# Side-chain replacements in a nanobody against a bacterial AtuA-like ferredoxin-fold protein

Target, an AtuA-like ferredoxin-fold domain-containing protein: MKLWEIAHSRTGDKGNISNVSLIAYDAKDFEMLKEKVTPERVKEHFKGMVHGDVVRYELPNIHALNFVMYAALGGGVTRSLSVDMHGKGLSSYLLDMEI

Starting nanobody: DVQLVESGGGLVQAGGSLRLSCAASGFTVYDYDMYWGRQAPGKGREWVSGIGSGSSRTAYASSVKGRFTISRDNAKNTLYLQMNNLKPEDTALYYCVKDADEFDVISTDADDSYYWGQGTQVTVSS

Backbone model:
């Protein structure tokens, strides 16, 4: 199943650090997201774009995870191409992950 | 300059239908992930449905799947929620929600990461 079927995502950046969030539509799916979408899996999914750590923060009040990615080239894959992608490349890319 | 104006709410009998509209200004609806959220009396906010930027991908909370349909009209810059087979538990203030700008600070979970409209009330009587 693809993440976009059960969650939505948003993106932000600051300098060479990017964040991408993953927000469950249903509270019951939040535990599955925590189990399946690990920092290690996210770093592998963004392989070639993230050179530093991926840190996961949990936001249980909105059933969300926030992934902060350090040392992303050009502020992440979509920052270098933000004109073409309208800043939505990281979130769309995360949401294509199969779980 | 982002504005979201919801309309189409009202009082309806259980089993009935309503169509909510969200007139958007200050941005192009097609370019952003858009959502409907709701808040029932005495409860927290919950996500209802979403539609992906630049795509036809749609998703629904399990409580509304098969009954509600999210859509948009890009010519009118308007988001819709068609609600069929309404139930008393659907009674809530319904919000149009725009995904926030990508300039959000790192590791923030603040509500200013989304733009929420004023809401339109839907009341479903038994």
């Amino acid at each position: 199943m693809k993440l976009w079927e059960i969650a939505h995502s948003r993106t932000g950046d600051k300098g060479n650090i990017s964040n991408v969030s993953l927000i469950a539509y249903d509270a019951k799916d939040f535990e599955m997201l925590k189990e399946k979408v690990t920092p290690e899996r996210v770093k592998e999914h963004f392989k070639g774009m993230v050179h530093g750590d991926v840190v996961r923060y949990e936001l249980p009040n909105i059933h969300a995870l926030n992934f902060v990615m350090y040392a992303a080239l050009g502020g992440g894959v979509t920052r270098s191409l933000s004109v073409d992608m309208h800043g939505k490349g990281l979130s769309s890319y995360l949401l294509d992950m199969e779980i | 300059d982002v504005q979201l104006v919801e309309s189409g709410g009202g009082l309806v009998q259980a089993g009935g239908s309503l169509r909510l509209s969200c007139a958007a200004s200050g941005f192009t609806v097609y370019d952003y992930d858009m959502y409907w959220g709701r808040q029932a009396p005495g409860k927290g906010r919950e996500w209802v449905s979403g539609i992906g930027s630049g795509s036809s991908r749609t998703a629904y909370a399990s409580s509304v799947k098969g009954r509600f349909t999210i859509s948009r009209d890009n010519a009118k810059n308007t988001l819709y929620l068609q609600m069929n087979n309404l139930k008393p538990e659907d009674t809530a203030l319904y919000y149009c929600v725009k995904d926030a700008d990508e300039f959000d600070v790192i590791s923030t979970d603040a509500d200013d990461s989304y733009y929420w409209g004023q809401g339109t009330q839907v009341t479903v009587s038994s």

The site spanned target strands carrying His8, Arg10 and Ile23, a loop carrying Tyr25 and Asp26, and helices carrying Trp4 and Asp96. The nanobody met it with all three complementarity-determining regions (CDRs) and with framework residues Trp47 and Ser62. All structures and effects described here were predicted by modelling, and none was tested in the laboratory.

Numbering is sequential along each chain, and residues belong to the nanobody unless assigned to the target. Each variant was made from the best design up to that point, called the parent.

## 1. D31I, F103Q, S107N, Y114T

Together, D31I, F103Q, S107N and Y114T reduced predicted binding. In the parent, CDR3 Tyr114 lay against target His8 and Arg10 and hydrogen-bonded to the latter, while the other three residues only grazed the surface. The variant could not be placed confidently, so loss of the aromatic ring was only a plausible cause. The starting design remained the parent.

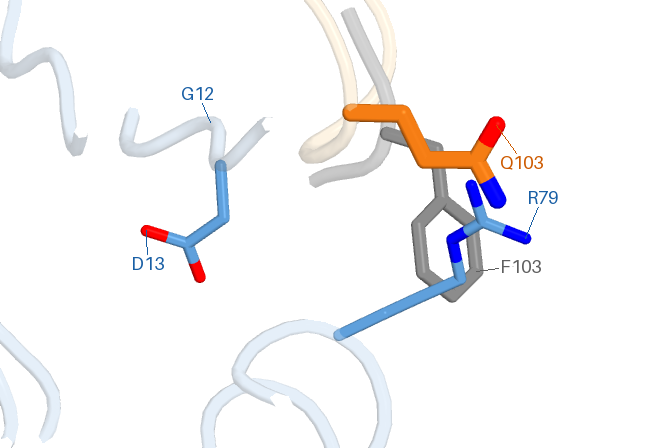
F103Q near target Gly12, Asp13 and Arg79, with the old side chain in gray, the new one in orange and target residues in blue. The close-ups each come from a single predicted structure, whose polar contacts are dashed; the text goes by what most predictions agree on, which may be fewer bonds.

## 2. S53P, A59D, V105L, D109E

The combination of S53P, A59D, V105L and D109E was predicted to be harmful. CDR2 Ala59 had rested on target Tyr25, where a carboxylate may be costly to bury. The other positions had made little or no contact, and no reliable complex emerged to check this inference.

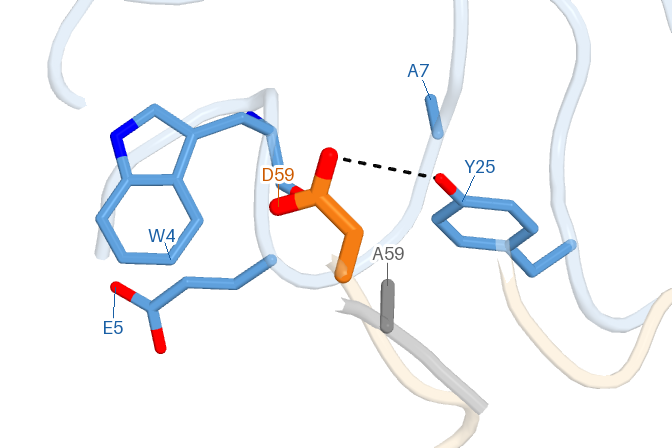
A59D beside target Trp4, Glu5 and Tyr25.

## 3. D99E, E102D, D104S, D109Y

Predicted binding was essentially unchanged by D99E, E102D, D104S and D109Y, all in CDR3. Tyr109 reached target Leu59 and Ile62, whereas Asp109 had lacked a steady partner, and Phe103 settled against target Asp13. However, Glu99 lost the packing of Asp99 against target Arg10 and only brushed target Ser9. Gains and losses may have cancelled, and the parent was kept.

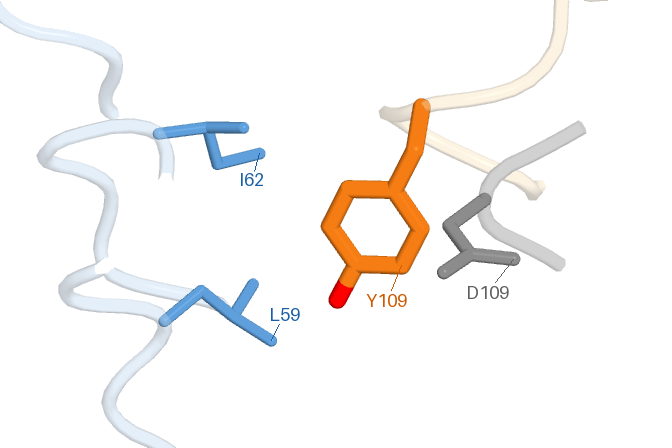
D109Y with target Leu59 and Ile62, the parent superimposed on the new pose.

## 4. S53Q, A59F, D101H, D109M

With S53Q, A59F, D101H and D109M, predicted binding fell. Of the original residues, only Ala59 had made a substantial contact, with target Tyr25. Phenylalanine may have been too bulky there, although the variant's position on the target was uncertain.

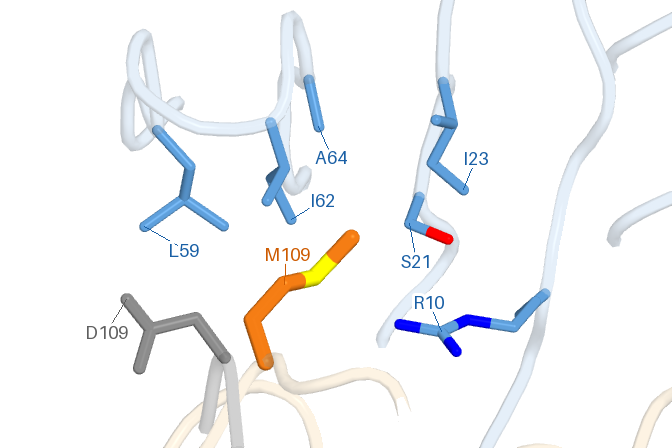
D109M near target Ile23, Leu59 and Ile62.

## 5. D33E, G50N, D101E, S107G

The replacements D33E, G50N, D101E and S107G were predicted to be harmful. The original residues had lightly touched target Ser9, Tyr25, Thr11 and Asn66, respectively. With no dependable model of the new complex, these marginal contacts did not explain the result.

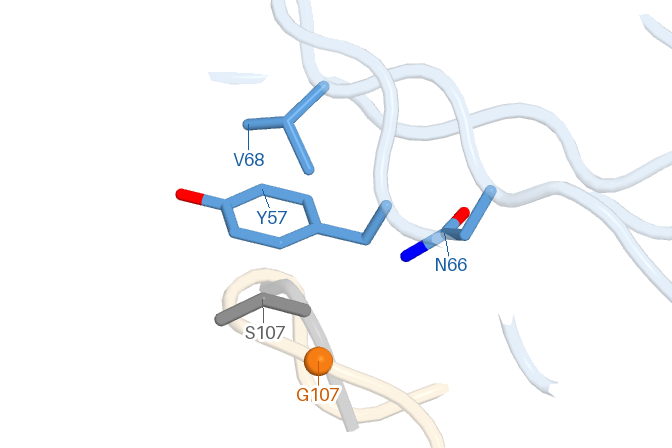
S107G near target Tyr57, Asn66 and Val68.

## 6. D31S, D33N, Y35I, D104R

Introducing D31S, D33N, Y35I and D104R lowered predicted binding. CDR1 Tyr35 had hydrogen-bonded to target His8 and lain against both it and target Tyr25. Isoleucine has neither ring nor hydroxyl, which may help explain why no convincing complex formed.

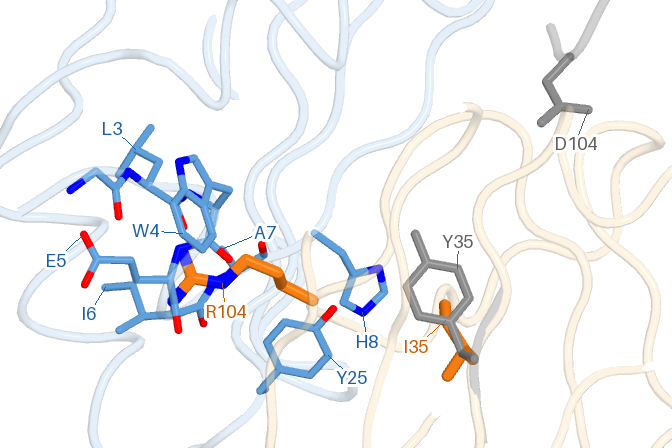
Y35I and D104R, laid onto the parent's pose, with target Trp4, His8 and Tyr25.

## 7. A59V, D99Y, F103L, S113A

The variant carrying A59V, D99Y, F103L and S113A had reduced predicted binding. Ala59 and Asp99 had sat against target Tyr25 and Arg10, respectively. Both became bulkier, and a negative charge beside the arginine disappeared. Either change could have mattered, but the new contacts were unresolved.

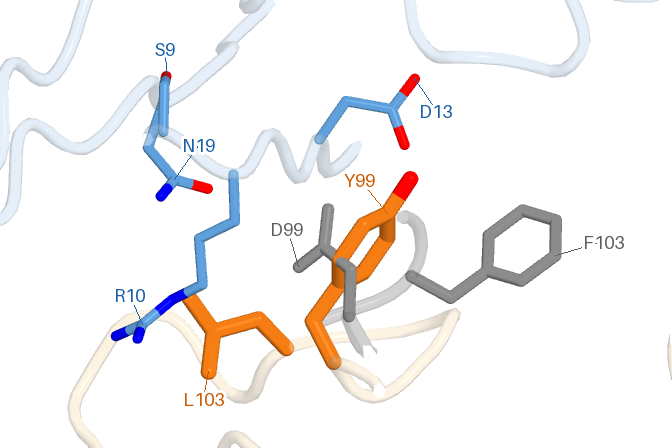
F103L and D99Y, laid onto the parent's pose, with target Arg10, Asp13 and Asn19.

## 8. D33E, Y35H, R57G, D99N

As a set, D33E, Y35H, R57G and D99N were predicted to be harmful. CDR2 Arg57 had leaned on target Trp4 and formed a salt bridge with target Asp96, and glycine can replace neither side-chain interaction. The contact residues Tyr35 and Asp99 also changed, so the lack of a credible pose could not be traced to one replacement.

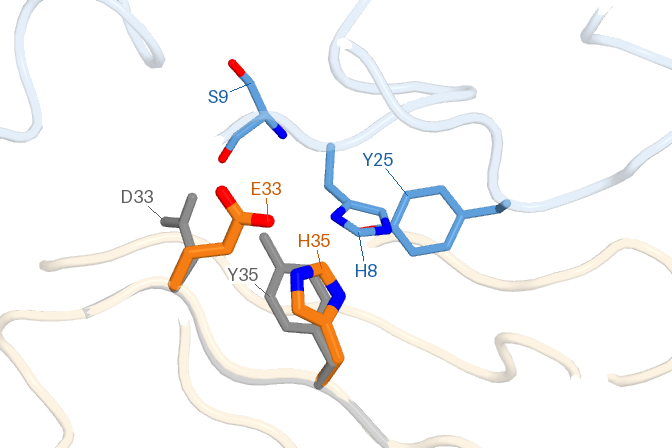
Y35H and D33E in the parent's pose, with target His8, Ser9 and Tyr25.

## 9. G50Q, E102D, S107N, T108A

After G50Q, E102D, S107N and T108A, predicted binding was reduced. CDR2 Gly50 had skimmed target Tyr25, and Ser107 target Asn66, while the other two had no stable partner. A side chain at position 50 might crowd the interface, but the modelled complex was too uncertain to show this.

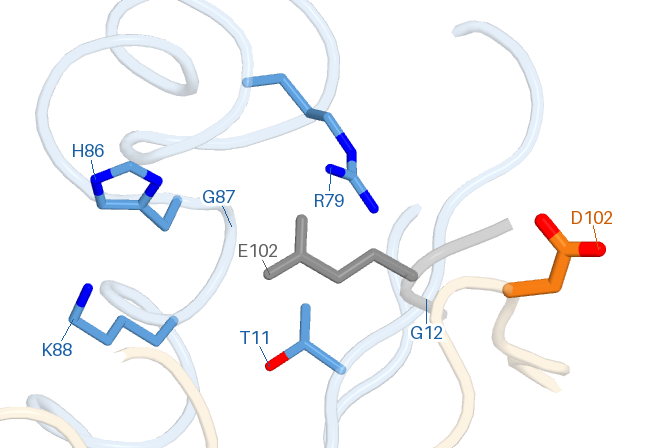
E102D in the parent's pose, with target Arg79, His86 and Lys88.

## 10. R57H, A59I, E102R, Y114H

Combining R57H, A59I, E102R and Y114H weakened predicted binding. No trustworthy pose was obtained. Histidine, being shorter than arginine and mostly neutral, would probably not preserve the salt bridge to target Asp96. Packing by Ala59 on target Tyr25 and by Tyr114 on target His8 and Arg10 may also have suffered.

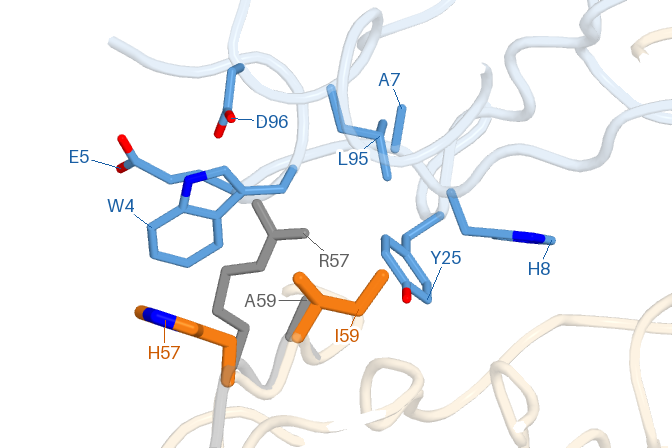
R57H and A59I in the parent's pose, with target Trp4, Tyr25 and Asp96.

## 11. D33S, Y35Q, T58E, D104L

D33S, Y35Q, T58E and D104L were jointly predicted to be harmful. Only Tyr35 had been closely engaged, at target His8 and Tyr25. Glutamine can hydrogen-bond but offers no aromatic face, a possible reason why the variant found no clear placement.

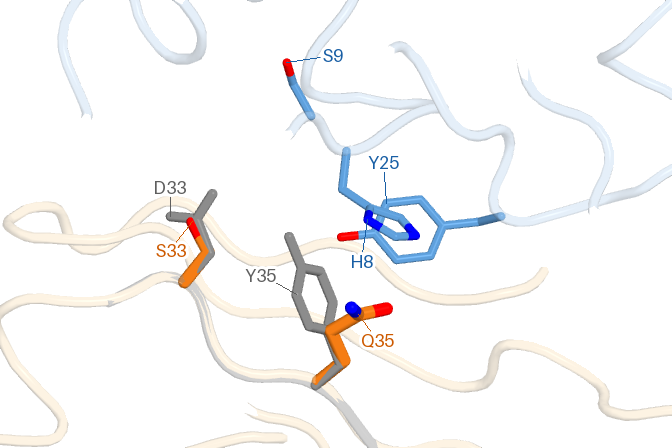
Y35Q and D33S, laid onto the parent's pose, with target His8, Ser9 and Tyr25.

## 12. D33R, G50K, D99N, I106V

With D33R, G50K, D99N and I106V, predicted binding declined. The set added positive charges and removed acidic groups, including that of Asp99 against target Arg10. Repulsion from this basic part of the target was plausible, though no reliable structure supported it.

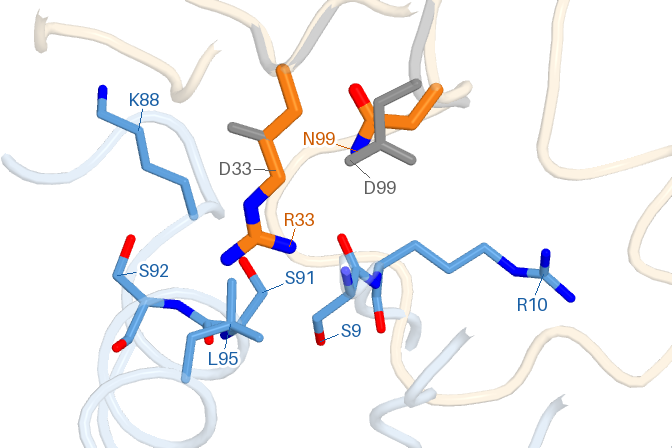
D33R and D99N in the parent's pose, with target Ser9, Arg10 and Lys88.

## 13. D31I, Y35R, S113E, Y114P

The set D31I, Y35R, S113E and Y114P reduced predicted binding. It removed both tyrosines that had rested on target His8, and proline may also have distorted the end of CDR3. The new contacts could not be assigned.

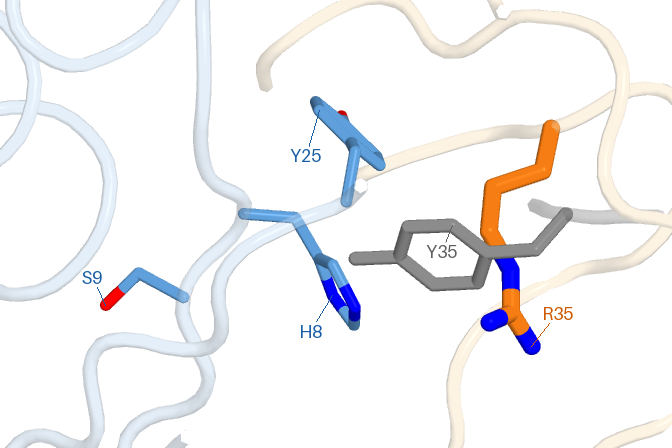
Y35R beside target His8, Ser9 and Tyr25.

## 14. R57V, D99W, E102Y, Y114W

Making R57V, D99W, E102Y and Y114W was predicted to be harmful. Val57 could not form the salt bridge with target Asp96, and two residues adjoining target Arg10 became tryptophans. Crowding may have compounded the lost charges, but the binding geometry remained undetermined.

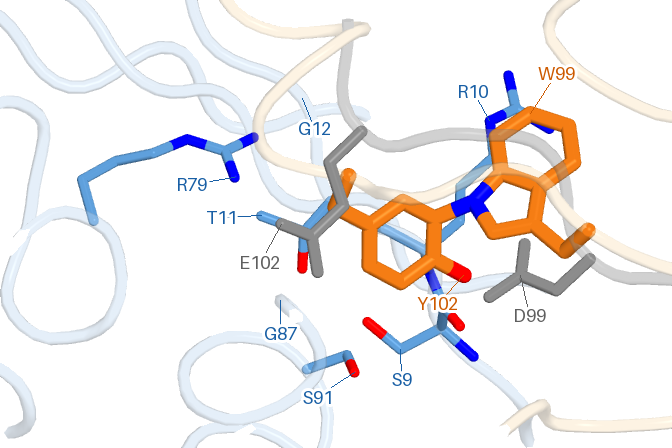
E102Y and D99W in the parent's pose, with target Arg10, Thr11 and Arg79.

## 15. Y35N, D104K, V105M, S107A

Following Y35N, D104K, V105M and S107A, predicted binding was lower. The three CDR3 residues had only brushed target Asn19 or Asn66. Loss of the Tyr35 ring from target His8 and Tyr25 was therefore the likelier cause, although the variant gave no well-defined complex.

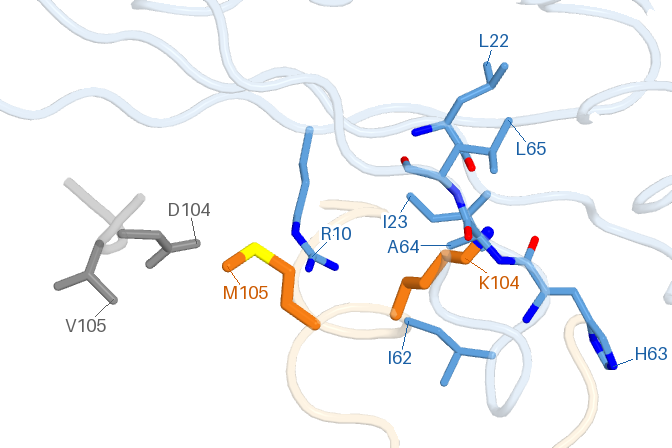
V105M and D104K, laid onto the parent's pose, with target Arg10, Ile23 and Ile62.

## 16. D99E, I106M, S107I, S113R

The CDR3 replacements D99E, I106M, S107I and S113R were predicted to be harmful. Ser113 had sat at the edge of target Arg10, where another arginine could be repelled. Glu99 had been tolerated in variant 3, which pointed toward the other replacements, but no secure pose was available to distinguish them.

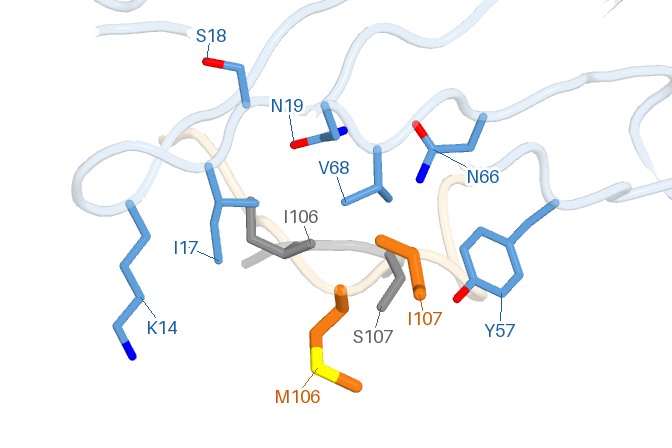
S107I and I106M near target Asn19, Tyr57 and Asn66.

## 17. D33Q, Y35S, G50L, D104W

Together, D33Q, Y35S, G50L and D104W diminished predicted binding. Serine was probably too small to reproduce the contacts of Tyr35 with target His8 and Tyr25, while Leu50 added bulk nearby. The variant's placement was unreliable, and the starting design was still the parent.

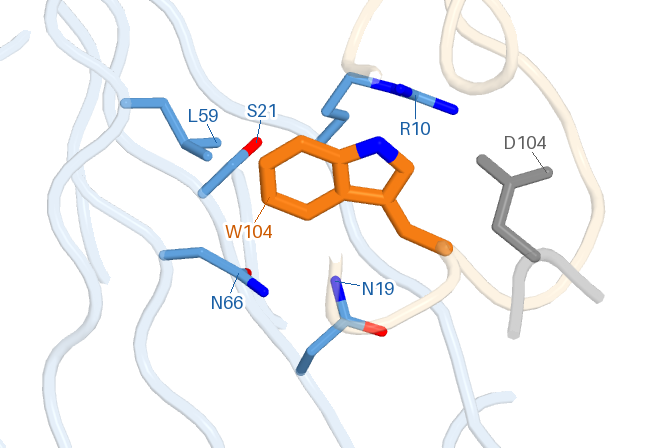
D104W near target Asn19, Ser21 and Asn66.

## 18. D99E, A100T, T108L, D109L

The CDR3 replacements D99E, A100T, T108L and D109L greatly improved predicted binding. Whereas Asp99 had simply rested against target Arg10, the longer Glu99 also formed salt bridges with target Arg10 and Lys88. The other three positions had previously lacked steady contacts. Thr100 now hydrogen-bonded to target Arg10, including through the backbone. Leu108 packed against target Ile23 and Ile62, and Leu109 against target Leu59, matching aliphatic side chains to a hydrophobic patch.

The pose shifted, bringing Ala59, Phe103 and Val105 against target Glu5, Thr11 and Asn66, respectively. No single replacement could be credited. D99E had also appeared in variants 3 and 16 without a net benefit, suggesting that its salt bridges depended on the surrounding loop. This variant became the parent.

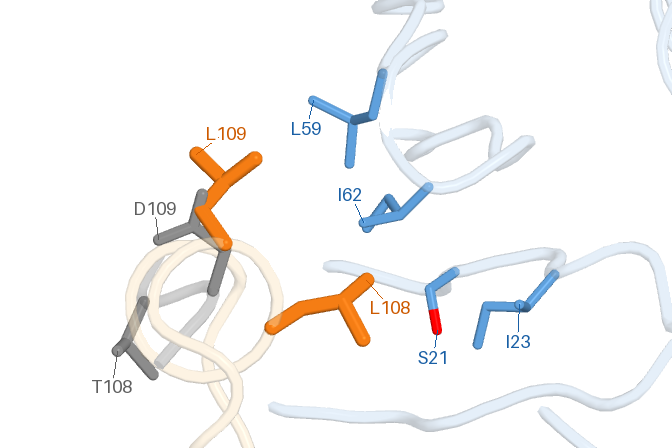
T108L and D109L with target Ile23, Leu59 and Ile62, the earlier parent superimposed on the new pose.

## 19. V29F, G52N, T58P, D112K

Adding V29F, G52N, T58P and D112K was predicted to be helpful. Positions 29, 52 and 112 had no persistent target contact before or after, and CDR2 Pro58 only grazed target Trp4, as threonine had. Elsewhere, Arg57 gained hydrogen bonds to the side chain and backbone of target Ser92, while Tyr35 lost its hydrogen bond to target His8. Proline may have constrained the backbone beside Arg57, but the replaced residues' own contacts did not explain the gain. All four replacements were kept.

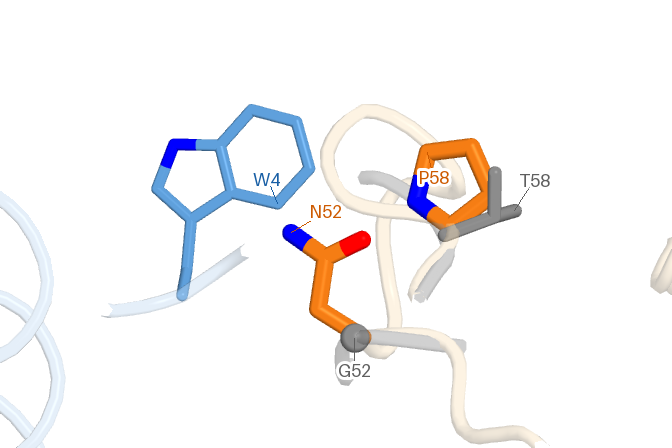
T58P and G52N with target Trp4.

## Final design and the preferences of the site

Variant 19 was the best design, with far better predicted binding than the start. It carried V29F, G52N, T58P, D99E, A100T, T108L, D109L and D112K.

Final nanobody: DVQLVESGGGLVQAGGSLRLSCAASGFTFYDYDMYWGRQAPGKGREWVSGINSGSSRPAYASSVKGRFTISRDNAKNTLYLQMNNLKPEDTALYYCVKETDEFDVISLLADKSYYWGQGTQVTVSS

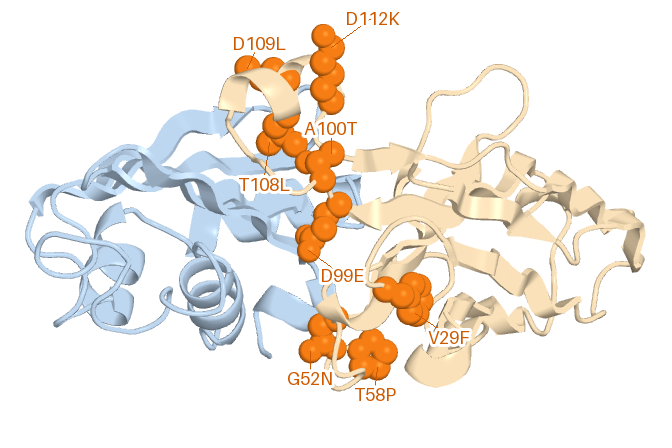
The final complex, with the target in pale blue, the nanobody in pale orange and side chains that differ from the start as orange spheres.

The predictions favored a CDR3 that served two kinds of surface. Basic target Arg10 and Lys88 were met by a long acidic side chain at position 99, supported by a small hydrogen-bonding residue at 100. Hydrophobic target Ile23, Leu59 and Ile62 were covered by leucines at 108 and 109.

They also favored keeping Tyr35 and Tyr114 against target His8, with packing apparently more important than hydrogen bonding at position 35. Arg57 supplied the length and charge to engage target Trp4, Ser92 and Asp96, and small Ala59 fitted against target Tyr25. Framework Trp47 and Ser62, never varied, held target Tyr25 and Asp26, respectively.

Because replacements always came in groups, individual effects remained inferences. Within that limit, the predictions argued against replacing Tyr35, Arg57 or Tyr114, enlarging Gly50 or Ala59, removing the acidic groups at 33 and 99, or adding positive charge beside target Arg10.